User: The target is the alkaline shock family protein YloU: MTDSKHAPERPVPTSVLHDIRYADSVARAARSVPGVVRLQPGVVGLLRQFAAQAWERTTGTQAPDTAGVDVHLTADGHARVDVRIVVDINHQAAEVGAAVHHAATQAITDRPVTARVHIVDIDLEPIPARPPT

The starting minibinder is: SDSERRLRAELSWTDSNGNEYEAELELIIREKDGKPEVSLNITIKSKDKEEDIFITGTFPLDKFKSLEDLIKKIAEFLGGNADVKIKKLD

Backbone model:
């Protein structure tokens, strides 16, 4: 065993890499839903920074932007997903929420998904979508 | 003195596809730096109640003509073209 202030480089546990890949898939899908202005994280903690650093050390690539998406794999094999979005006031909350929920459940194909959608802000001054004449 | 006012409502509507929704709304109005500010908390439930939608937000009230104008915009945001019914208002 090498002796350094850092433990020997070793792979991130498979569960951490799966969580990040799932969160990336969900985040990409949610950002594409009409009426979603952006994804917005809750409190960003040291665990998220650790996961991003572990991803980059393991894969040699920049961590995907998963801000606003939390994925938890339960013991029974479900993926529990929380998506935090900012919604345009000119869209209907239930329609956007349902579309994001659907997108999240479709983004993970290899296990059952339980998703919750949180509209954490409303964008009151979105860029108008008025067509030119 | 009176730094905070709360309003609670229960709302319901049916969308154009026949889906039934209920919402619980709480508005908290307080002054911040001498200006009125609104914090909102909304929970939307479908009739099957499998998929709750949670809405929060904080914004200055002076962006709206009145509290009534704000409530109308929230109702439109919740129900769109549906006729949003207020079932209870505290």

Where do they meet?

Model: Binder strand 4 pairs with the target's strand edge around V117 to D121. Binder side chains also reach the target's helix at A93 to H101, its V87, I89 and I122, and its loop residue L124. All structures and binding outcomes here are computed rather than measured.

User: The first trial is L78Y, in binder helix 1, where leucine grazes target A93 and A94. Is this a better binder?

Model: No, it is predicted to be far poorer, with no reliable pose. The larger ring may not fit against the target helix.

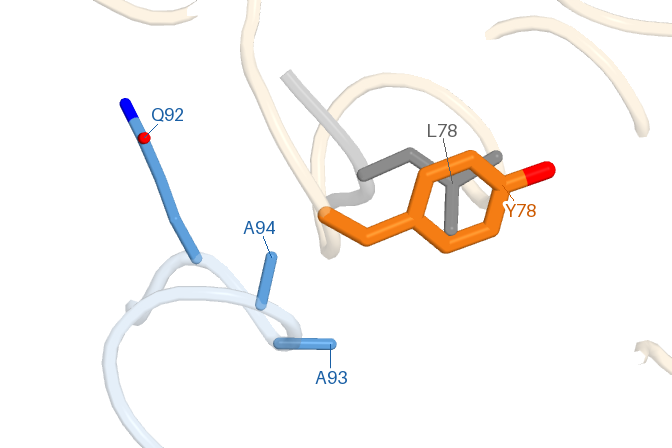
L78Y near target Q92, A93 and A94, with the old side chain gray, the new one orange and target residues blue. Only one of the repeated predictions is pictured each time, with dashes for its possible hydrogen bonds; the description keeps to bonds found in a majority of the models.

User: Next come E51D, F59L and F77L together. On strand 4, E51 touches target H101 and F59 touches target L124; in helix 1, F77 covers target V87, I89, H91, A93 and I122. Is binding kept, gained or lost?

Model: The variant is likely to lose binding, and its placement is uncertain. All three side chains shrink, possibly thinning the packing, but none can be blamed individually.

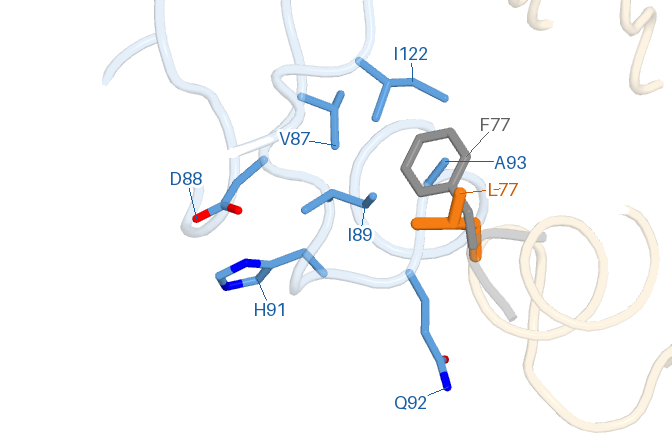
F77L near target V87, I89, A93 and I122.

User: Y21 on strand 2 rests on target A94, L78 grazes target A93 and A94, and loop residue N81 brushes target Q92. Does combining Y21W, L78A and N81F affect binding?

Model: Yes, it is predicted to weaken it. No dependable pose emerges, and the three effects cannot be separated.

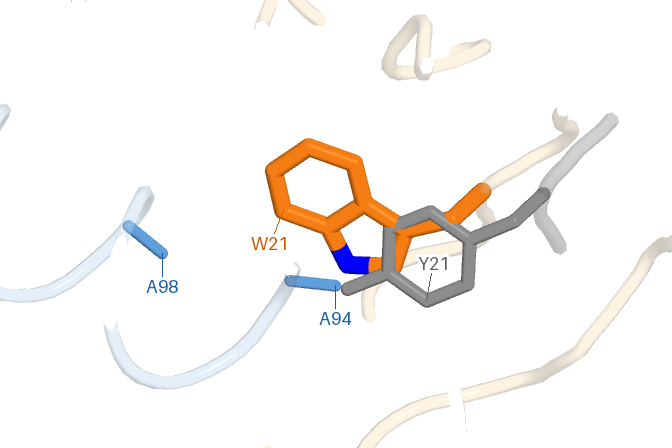
Y21W near target A94 and A98.

User: I55 on strand 4 packs against target I119 and I122. Is I55P an improvement or a regression?

Model: A predicted regression, again without a trustworthy pose. Proline lacks a backbone NH and probably distorts the pairing strand.

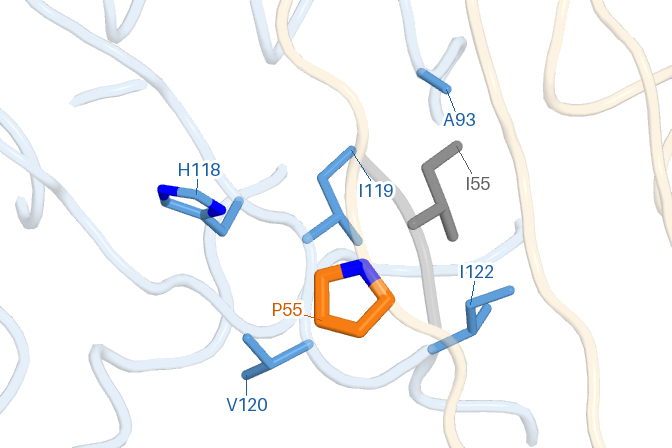
I55P laid onto the earlier design's pose, near target I119 and I122.

User: G57 on strand 4 hardly reaches target V120 and D121. Does G57A retain less affinity?

Model: No, it is predicted to hold more, and becomes the best design so far. Alanine packs against target D121 and I122; its methyl probably fills a small gap and steadies the strand.

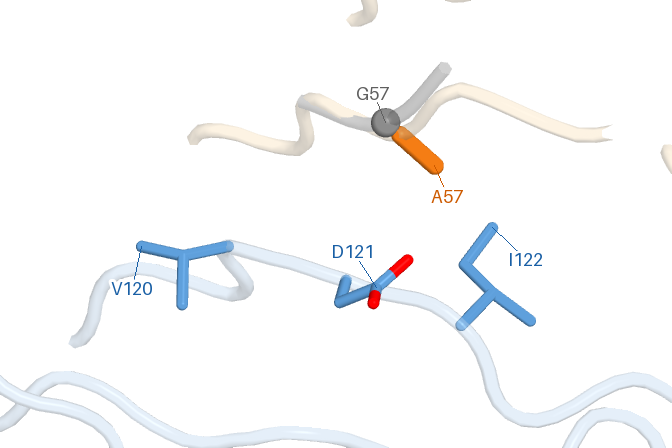
G57A near target V120, D121 and I122.

User: With I55A, replacing the isoleucine against target I119 and I122, would the binder hold more firmly?

Model: No, far less firmly in the prediction. Alanine keeps target I119 but loses I122, probably leaving a cavity. Binder F77 also loses target H91, although binder K73 gains a hydrogen bond to target N90.

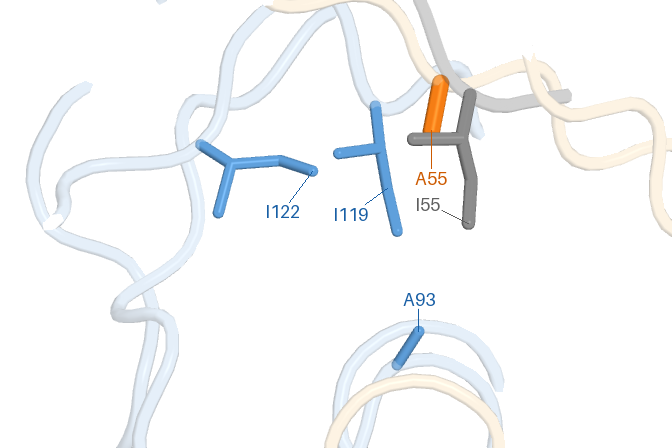
I55A near target A93, I119 and I122.

User: E51 lies against target H101. Does E51I make a better binder than the best design so far?

Model: Yes, a better one by prediction, and it is carried forward. Isoleucine touches target A98 as well as H101, suggesting that this helix face suits nonpolar packing. Binder W13 also gains target A94, and binder F54 makes a backbone hydrogen bond with target V117, while F77 loses target H91.

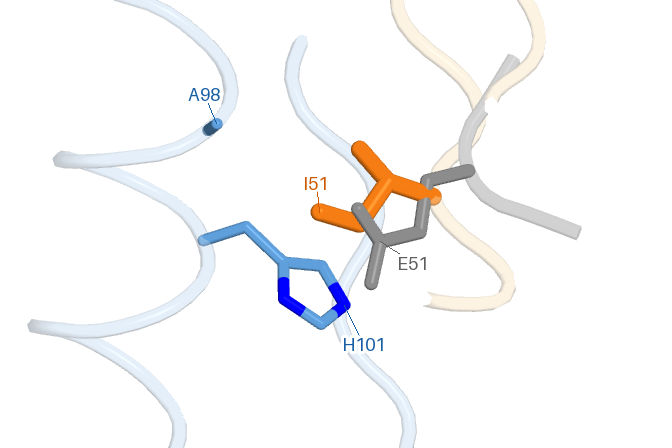
E51I near target A98 and H101.

User: S46 on strand 3 has no lasting target contact. Should S46N keep, gain or lose binding?

Model: It is likely to keep it, so serine stays. Asparagine makes no lasting contact either, which may explain the tolerance.

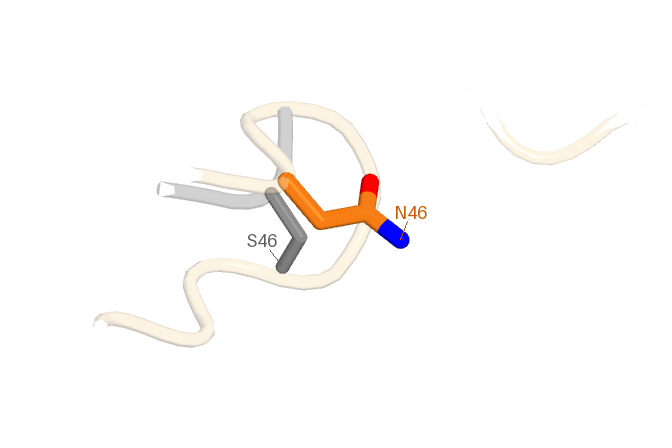
S46N, with no target residue close enough to draw.

User: F77 now covers target V87, I89, A93 and I122. Does F77L alone do anything to binding?

Model: Yes, it greatly weakens predicted binding. Leucine retains target I122 and A93, including the backbone hydrogen bond to A93, but loses V87 and I89. It seems too small to span this hydrophobic patch.

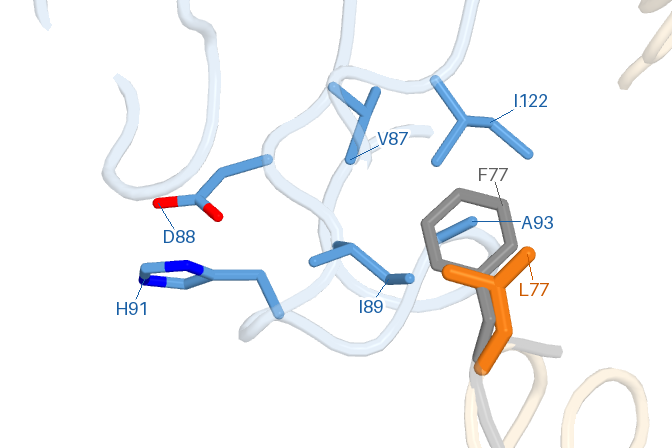
F77L near target V87, I89, A93 and I122.

User: Is F77H, at that same patch, an improvement or a regression?

Model: A large predicted regression. Histidine hydrogen-bonds to the backbone of target I89 and H91 but loses V87, and binder Y21, I51 and I53 lose contacts with the target helix. Polar bonds apparently cannot replace a broad nonpolar ring here.

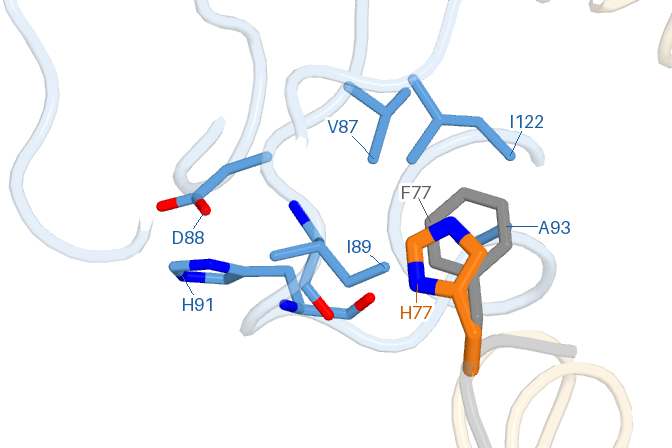
F77H near target V87, I89, H91 and A93.

User: G79 in helix 1 just brushes target Q92. Does G79H retain less affinity?

Model: Yes, less is predicted. Histidine still only brushes target Q92, and binder Y21 loses target A94. This position may favor glycine's backbone flexibility, though the contacts do not settle it.

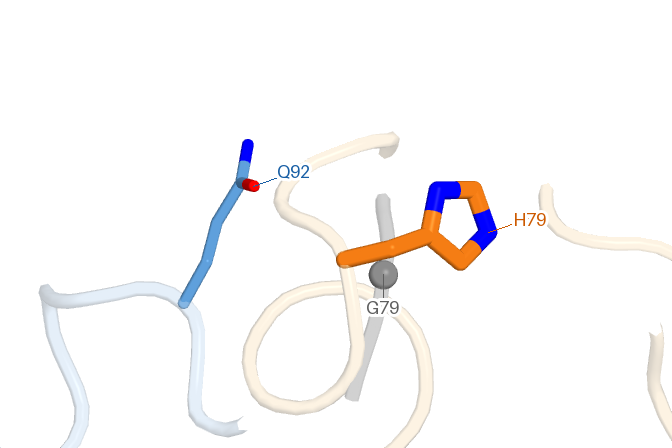
G79H near target Q92.

User: Loop residue K63 lightly touches target L124 and E125. Would K63D hold more firmly?

Model: No, it is expected to hold less firmly. Aspartate makes no stable contact; it is probably too short to reach target L124 and may be repelled by target E125.

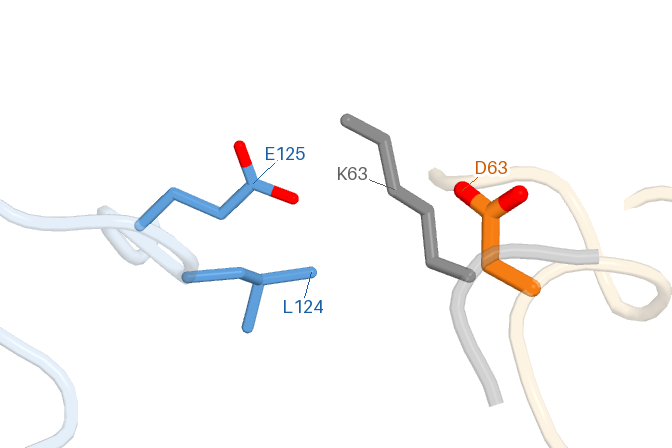
K63D near target L124 and E125.

User: Loop residue E50 grazes target H101. Is the E50P version a better binder?

Model: No, the two are predicted to be on par, so glutamate stays. Proline also just grazes target H101, suggesting that this side chain contributes little.

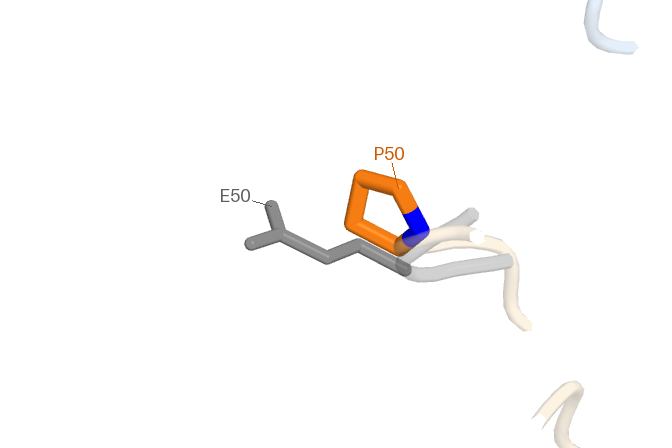
E50P, with no target residue close enough to draw.

User: E26 on strand 2 makes no consistent target contact. Is E26D expected to keep, gain or lose binding?

Model: It is likely to gain binding, and becomes the best design so far. Aspartate has no consistent contact either, so the contacts do not explain the gain.

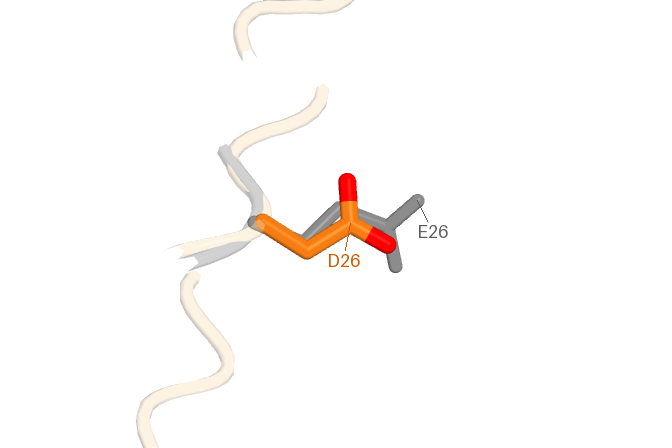
E26D, with no target residue close enough to draw.

User: Y21 rests on target A94. Does Y21W by itself affect binding?

Model: Yes, it strengthens predicted binding and is kept. Tryptophan reaches both target A94 and A98, whose small side chains probably leave room for its wider ring. Its earlier loss came with two other replacements, in a different background.

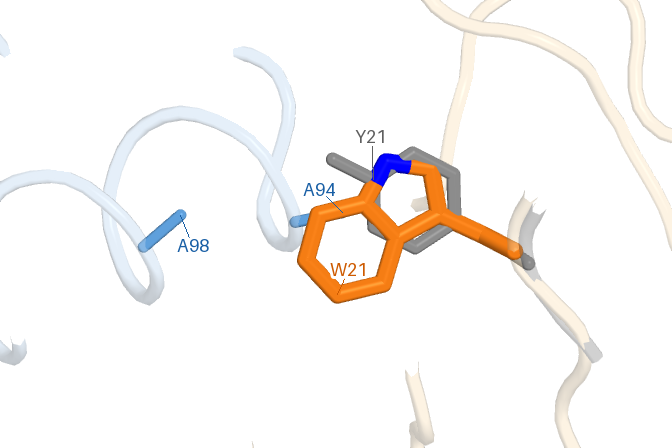
Y21W near target A94 and A98.

User: D52 on strand 4 grazes target R116 and V117, while F59 and K63 now both lean on target L124. Are D52E, F59I and K63Y together an improvement or a regression?

Model: A predicted improvement, and all three are kept. E52 still only grazes its neighbors, while I59 and Y63 both contact target L124. Binder I44 gains target A93 and A94, binder A57 contacts target D121, and binder F64 loses target L124. Packing may be better overall, but no single replacement can take the credit.

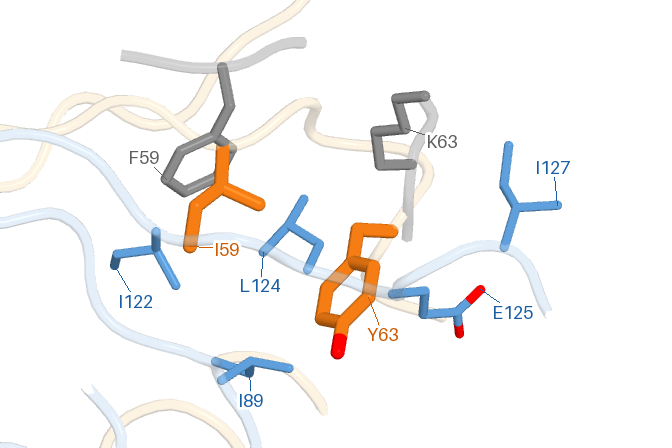
K63Y and F59I near target I122, L124 and E125.

User: Which design is best overall?

Model: That variant, which carries Y21W, E26D, E51I, D52E, G57A, F59I and K63Y. It is predicted to bind far better than the starting design, with a confidently modelled interface: SDSERRLRAELSWTDSNGNEWEAELDLIIREKDGKPEVSLNITIKSKDKEIEIFITATIPLDYFKSLEDLIKKIAEFLGGNADVKIKKLD

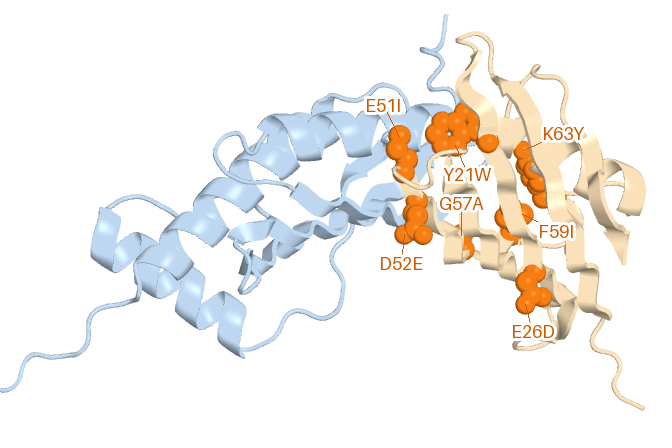
The whole final complex, with the target pale blue, the binder pale orange and side chains that differ from the start as orange spheres.

User: What does this target want from a binder?

Model: The predictions favor a paired strand flanked by nonpolar packing. Binder F54 and T56 supply backbone hydrogen bonds along target V117 to I119, with isoleucines at 53 and 55 packing on I119, and alanine at 57 beside target D121 and I122. Binder position 77 does best with phenylalanine, spanning target V87, I89, A93 and I122.

Along the target helix, the predictions favor tryptophan at binder position 21, over A94 and A98, and isoleucine at 51, against A98 and H101. Binder I59 and Y63 cover target L124, though their separate contributions are unknown.

In the binder, they disfavor alanine or proline at 55, leucine or histidine at 77, tyrosine at 78, histidine at 79 and aspartate at 63.